User: The target is a thioredoxin-like fold domain-containing protein from a Candidatus Bathyarchaeota archaeon, possibly a single domain of it.

Target sequence: MEIMHVKVEILSMFPTFYSICRDCQPLLPASGLSVIDEVLKEYPDEVRENYRRICDLAISLVNYFGDKIRIDAVDVSTPQGIWKSLRYRVKKYPTFIINGKHKITGIPSFEEIKTLIINELK

Starting minibinder, 85 residues: DEEEEEEEELYELVRRNLDSIIEVFREIGDEELAELLESLGPEGAYDFFLDVFAGDPIDRYIMRNFMRYFREDPEEFVEMFEEAQ

How does this design sit?

Reply: All structures and binding outcomes here are computed, and none has been checked by experiment. Binder F25 and I28 lie against target W83, while binder D30 hydrogen-bonds to that tryptophan and forms a salt bridge with target R87. Binder F25, F48, F49, V52 and F53 surround target L86, and binder D51 pairs with target K91. The binder's helix 4 runs past target M13, V76, S77, I82 and Y93, and its helix 5 covers target P79 and Q80.

User: What happens with V52->I and N65->I in the binder?

Reply: V52, in helix 3, contacts target L86 and R89. N65, in helix 4, hydrogen-bonds to the backbone of target S77. Predicted binding is improved, and this candidate becomes the incumbent, the base for further mutations.

I52 keeps the same partners, while I65 trades the hydrogen bond for packing against target S77 and I82. Binder F48 loses its packing with target L86, as do binder F66 and Y69 with target I82. The added nonpolar surface may outweigh those losses, though neither mutation is tested alone.

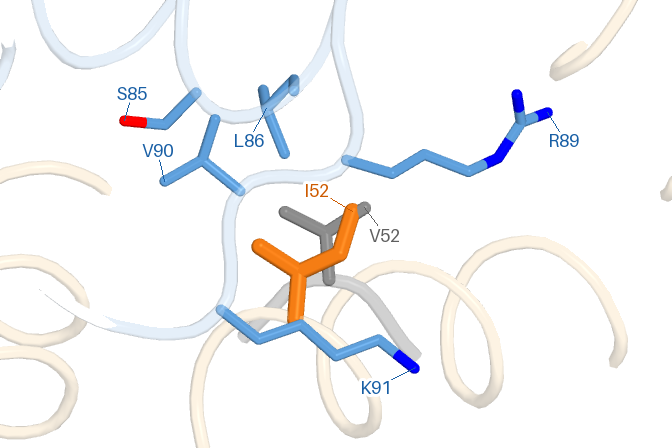
V52->I beside target L86 and R89, with the old side chain gray, the new one orange and target residues blue. In every panel, a dashed line is a polar contact in that particular model; the text counts only contacts that most of the models share.

User: What about L33->I, F48->R, F66->A and A84->M?

Reply: F48 rests on target R89 and A84 on target Q80. L33 grazes target W83 and L86, and F66 grazes target I82 and L86. The modelled interaction gets much weaker, and no reliable pose emerges. R48 may repel the target's arginine, and A66 may leave a cavity in the binder.

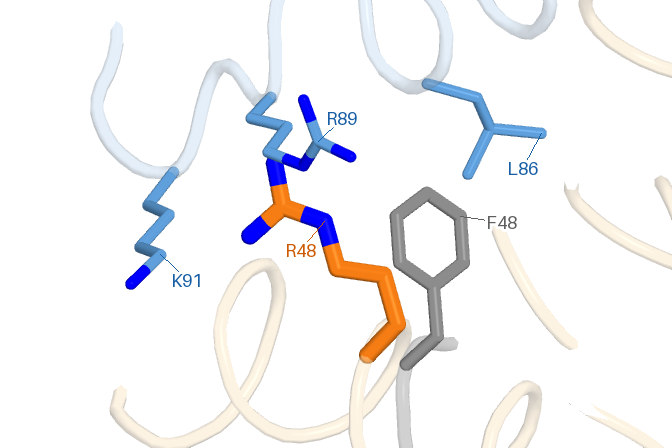
F48->R near target L86 and R89, overlaid on the incumbent's pose.

User: And I28->F, I52->E, D56->M and F81->W?

Reply: I28 contacts target W83, I52 meets target L86 and R89, and loop residue D56 skims target K91, K92 and Y93. F81 covers target P79, Q80 and W83, with a backbone hydrogen bond to that glutamine. This set is predicted to weaken binding severely, leaving the binder's placement uncertain. A charge beside target L86 could be costly, and larger rings may crowd target W83.

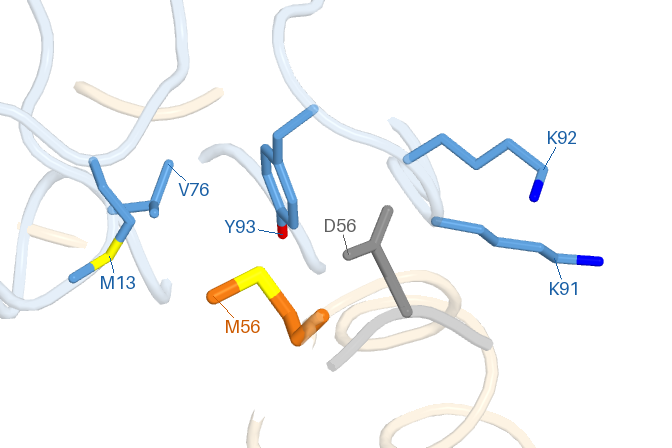
D56->M near target K91, K92 and Y93, overlaid on the incumbent's pose.

User: How do F25->Y, I28->M, F49->D and I58->L fare?

Reply: In helix 1, F25 and I28 share target W83. F25 and F49 contact target L86, and I58 lies against target M13 and Y93. Predicted binding is sharply reduced, without a dependable pose. D49 is a plausible cause because it puts a charge in a nonpolar cluster, but the milder mutations may contribute.

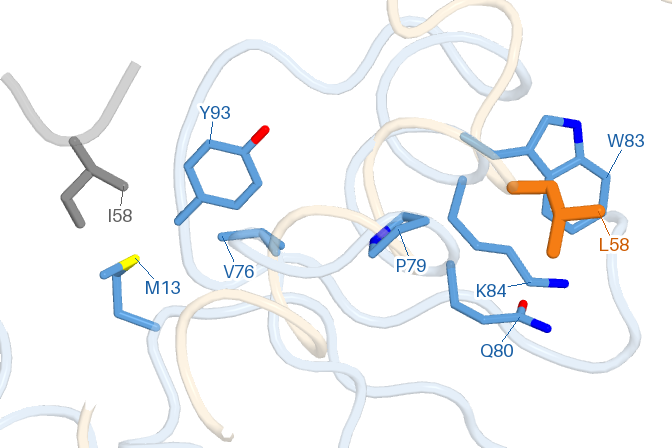
I58->L with target M13, V76 and Y93, overlaid on the incumbent's pose.

User: What follows from E32->D, L33->E, F53->L and F77->W?

Reply: In helix 2, E32 pairs with target R87 and L33 brushes target W83 and L86. F53 contacts target L86, and F77 covers target P79 and I82. The combination is predicted to be highly damaging.

The binder adopts a different pose. D32 pairs with target K7, while E33 lies against target W83 and R87, making a hydrogen bond and a salt bridge respectively. L53 and W77 have no lasting target contact, so the new polar links apparently cannot replace the aromatic packing.

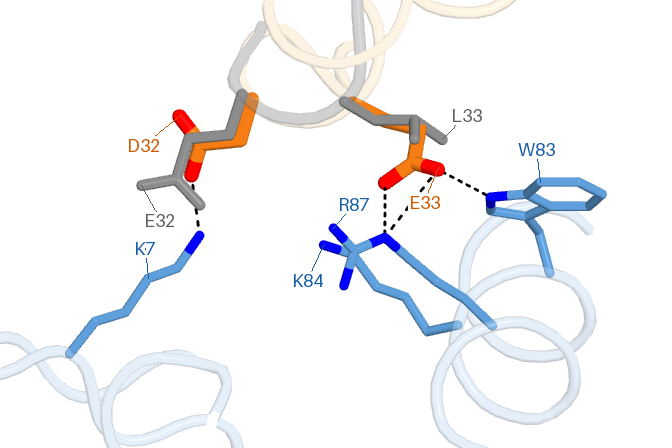
L33->E and E32->D with target K7, W83 and R87, the old binder overlaid on the new pose.

User: What about I52->A with F66->P?

Reply: I52 sits against target L86 and R89, and F66 lightly touches target I82 and L86. The modelled interaction gets far weaker, with no trustworthy pose. Alanine offers less packing surface, and proline probably disrupts helix 4 because it cannot donate a backbone hydrogen bond.

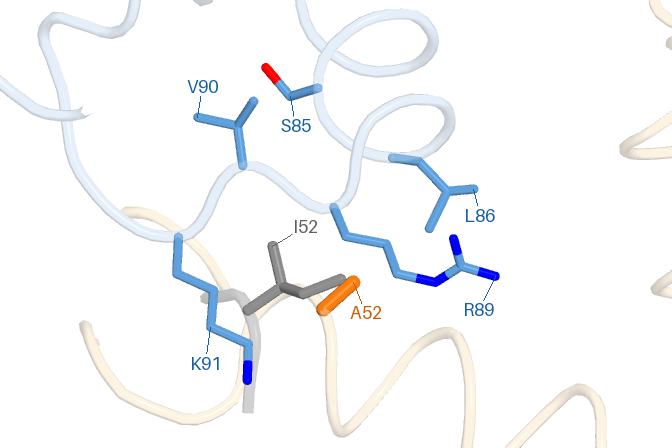
I52->A beside target L86 and R89.

User: Suppose the candidate has F25->L, I52->L, F77->Q and F81->L.

Reply: F25 contacts target W83 and L86, and I52 contacts target L86 and R89. F77 and F81 together cover target P79, Q80, I82 and W83. Predicted binding is greatly reduced, and the pose is unresolved. Removing three aromatic rings likely thins both the interface and the binder's core.

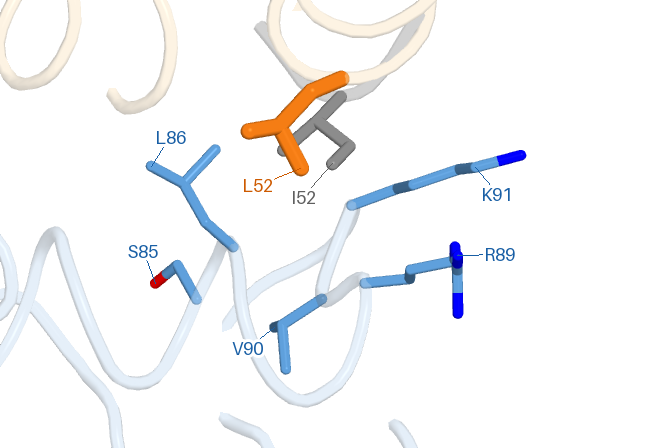
I52->L near target L86 and R89, overlaid on the incumbent's pose.

User: And F25->K with I28->D?

Reply: Both original residues lean on target W83, and F25 also reaches target L86. The pair is predicted to weaken binding drastically, and no credible placement results. Charged groups are costly to remove from water, so they probably suit this nonpolar patch poorly.

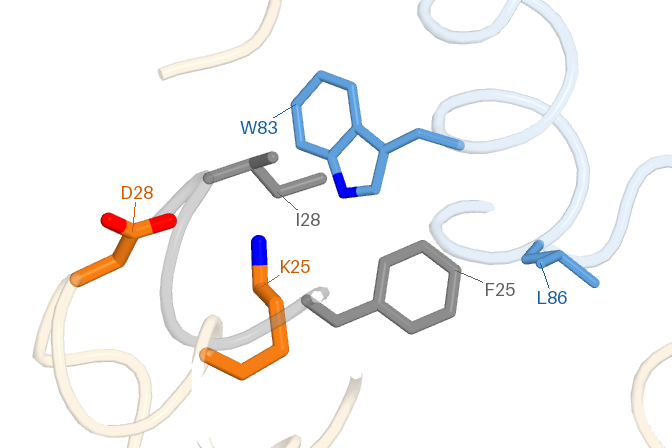
F25->K and I28->D near target W83 and L86, overlaid on the incumbent's pose.

User: What do D30->S, E32->D, F81->Y and Q85->D do?

Reply: D30 touches and hydrogen-bonds to target W83, and both D30 and E32 pair with target R87. F81 covers target P79, Q80 and W83, while Q85 skims target Q80. These mutations are predicted to be very damaging. With no reliable pose the cause is uncertain, but removing one acid and shortening another may loosen the hold on target R87.

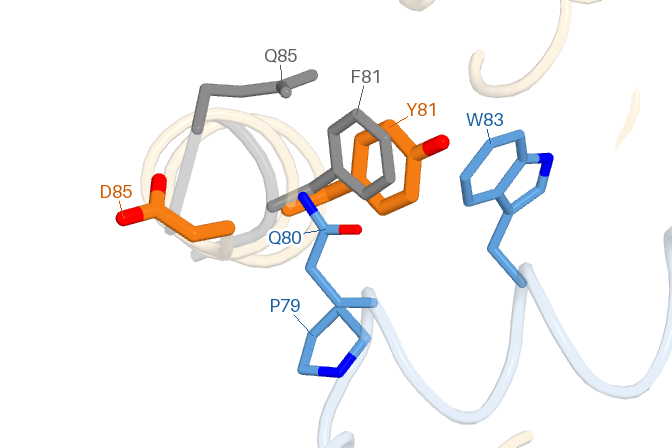
F81->Y and Q85->D near target P79, Q80 and W83, overlaid on the incumbent's pose.

User: How about D30->E and D59->P?

Reply: From its loop, D30 engages target W83 and R87. D59, in helix 4, just reaches target K91 and Y93. Predicted binding is reduced. E30 keeps the same interactions and P59 rests against target Y93, so the contacts do not explain the decline.

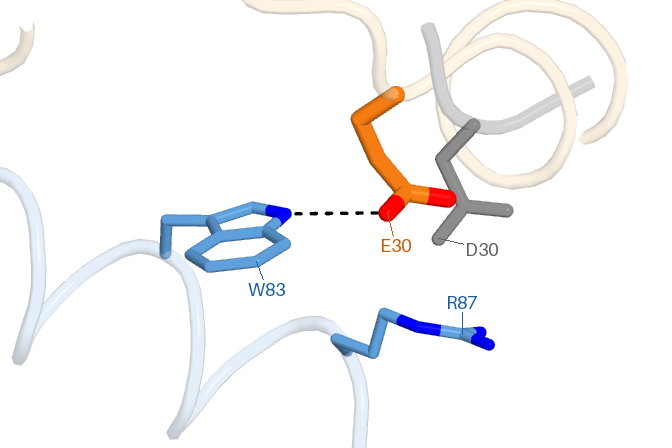
D30->E beside target W83 and R87.

User: What happens with D1->N, E3->Q, D59->S and I62->V?

Reply: D1 and E3 make no persistent target contact. D59 grazes target K91 and Y93, and I62 contacts target V76 and Y93. This candidate is predicted to strengthen binding and becomes the incumbent, with all four mutations carried forward.

S59 hydrogen-bonds to the backbone of target K91, V62 retains only target V76, and binder F66 regains its packing with target I82. N1 and Q3 still have no steady partner. The smaller side chains may help helix 4 settle, but no single mutation can take the credit.

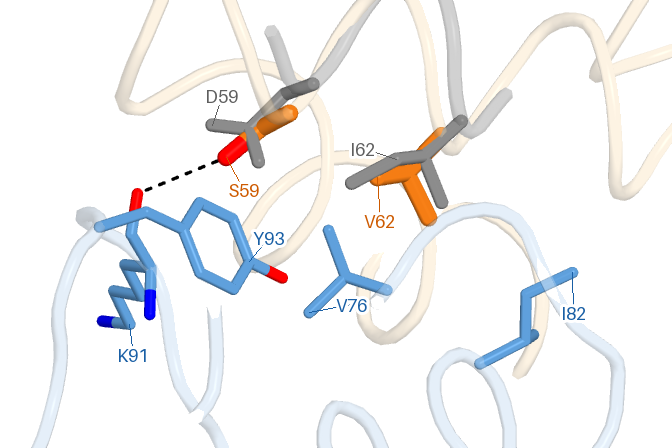
I62->V and D59->S with target V76, I82, K91 and Y93.

User: And D30->S, L36->E, F77->L and F81->L?

Reply: D30 holds target W83 and R87, and L36 brushes target R89. F77 covers target P79 and I82, and F81 covers target P79, Q80 and W83. Against the new incumbent, the modelled interaction gets much weaker.

E36 gains a salt bridge to target R89, but S30 keeps only packing with target W83, and binder E32 also loses target R87. L77 loses target I82, while L81 and binder F25 lose target W83. The new charge pair seems unable to offset these losses.

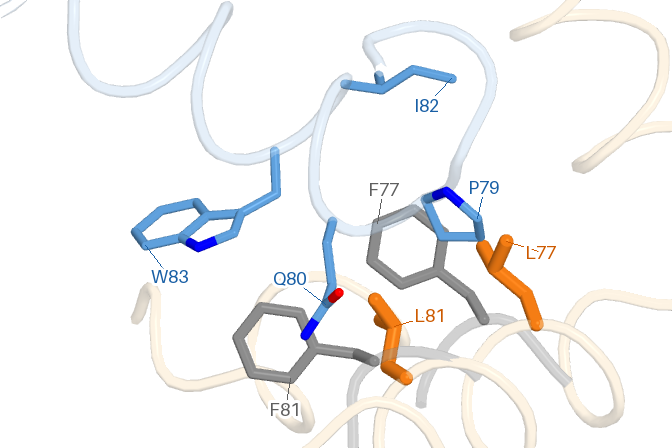
F81->L and F77->L with target P79, Q80, I82 and W83.

User: What about L13->V, I58->E, E75->Q and M80->E?

Reply: L13 and E75 have no stable target partner. I58 contacts target M13, V47 and Y93, and M80 contacts target P79. Predicted binding is essentially unchanged, so the incumbent stays.

E58 still meets target M13 and Y93, and E80 still meets target P79, although binder D30 and F66 lose packing with target R87 and I82 respectively. Positions 58 and 80 may be exposed enough for glutamate's carbons to pack while its charge stays in water.

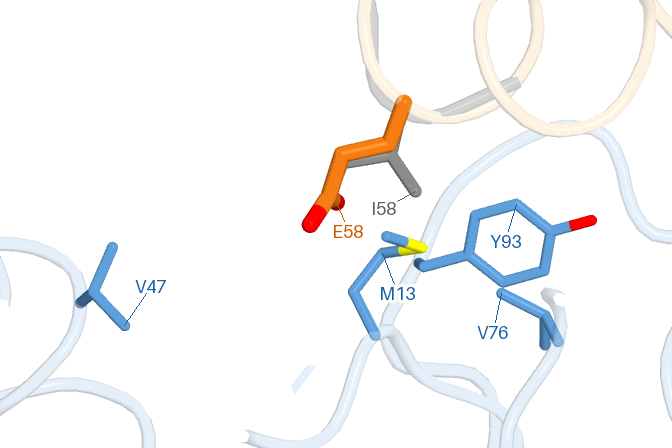
I58->E with target M13, V47 and Y93.

User: How do F48->E, G55->K, F66->V and F81->A turn out?

Reply: F48 lies on target R89, G55 skims target K91 and K92, F66 meets target I82, and F81 spans target P79, Q80 and W83. The set is predicted to be severely damaging and yields no dependable pose. Lost aromatic bulk is a likely reason, and K55 may also repel the target's lysines.

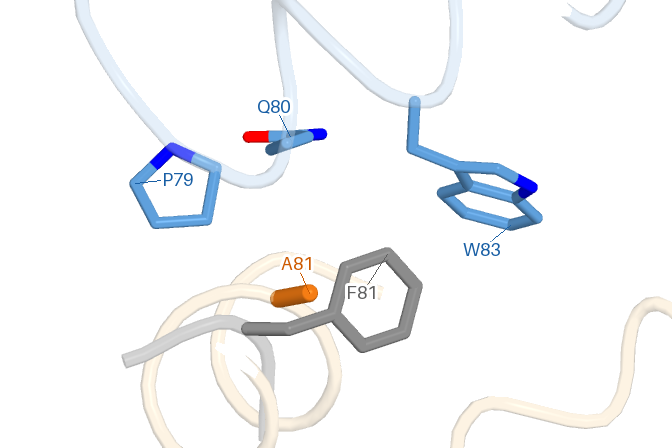
F81->A beside target P79, Q80 and W83.

User: What of D30->L with D56->E?

Reply: D30 lies against target W83 and R87, making its hydrogen bond and salt bridge, and D56 rests on target K92. Predicted binding is strongly reduced.

E56 keeps its contact and L30 still touches target W83, but leucine can make neither polar link. Binder F25 and I28 lose target W83, and binder E32 loses target R87. This suggests that D30 organizes its neighbors, though E56 may share the blame.

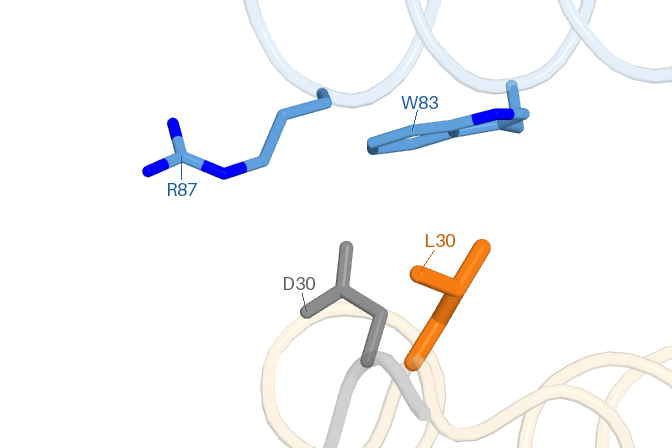
D30->L beside target W83 and R87.

User: And F48->Y, F49->Y, F77->A and A84->G?

Reply: F48 contacts target R89 and F49 contacts target L86. In helix 5, F77 covers target P79 and I82, and A84 meets target Q80. This candidate is predicted to weaken binding greatly.

Both tyrosines keep their partners, and Y48 adds a hydrogen bond to the backbone of target L86. However, A77 has no steady contact, G84 only grazes target Q80, and binder F81 loses that glutamine. The damage therefore probably comes from helix 5.

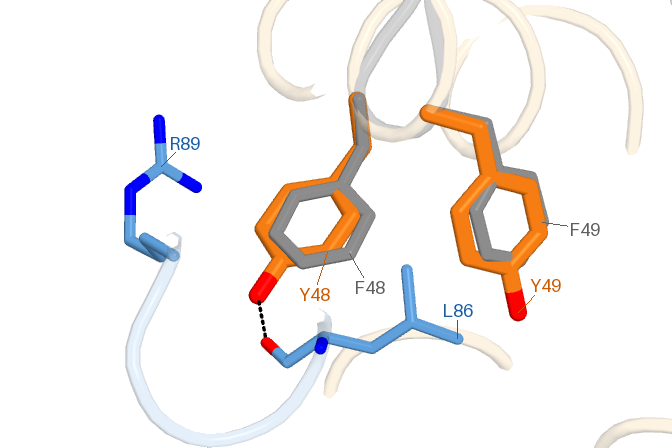
F48->Y and F49->Y with target L86 and R89, the old binder overlaid on the new pose.

User: Which design comes out best overall?

Reply: The incumbent carrying D1->N, E3->Q, V52->I, D59->S, I62->V and N65->I. Its predicted binding is improved over the start, and its interface is modelled with confidence.

Final sequence: NEQEEEEEELYELVRRNLDSIIEVFREIGDEELAELLESLGPEGAYDFFLDIFAGDPISRYVMRIFMRYFREDPEEFVEMFEEAQ

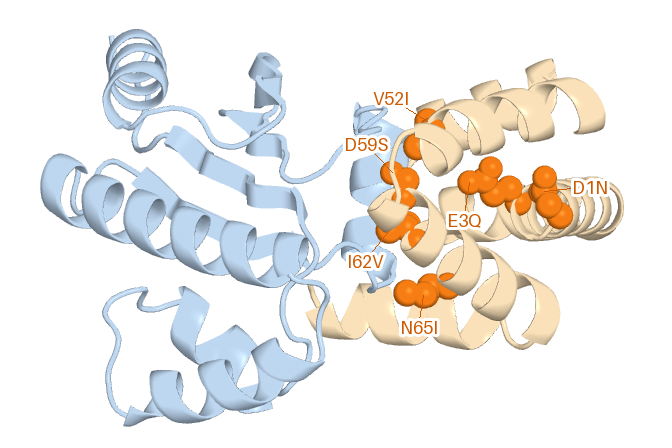
The final complex, with the target pale blue, the binder pale orange and side chains that differ from the start as orange spheres.

User: What does this target want from a binder?

Reply: The predictions favor nonpolar cover for target P79, I82, W83 and L86, supplied by phenylalanines at binder positions 25, 49, 53, 66, 77 and 81 and isoleucines at 28, 52 and 65. Around that patch, they favor binder D30 linking target W83 and R87, with binder E32 and D51 pairing with target R87 and K91 respectively. The best candidate also has the smaller S59 and V62 in helix 4, and glutamate appears tolerated at binder positions 58 and 80.

They disfavor charges in the nonpolar patch, shrinking binder F77 or F81, replacing binder D30, and proline in helix 4. Because every candidate combines mutations, these preferences for individual positions remain inferences.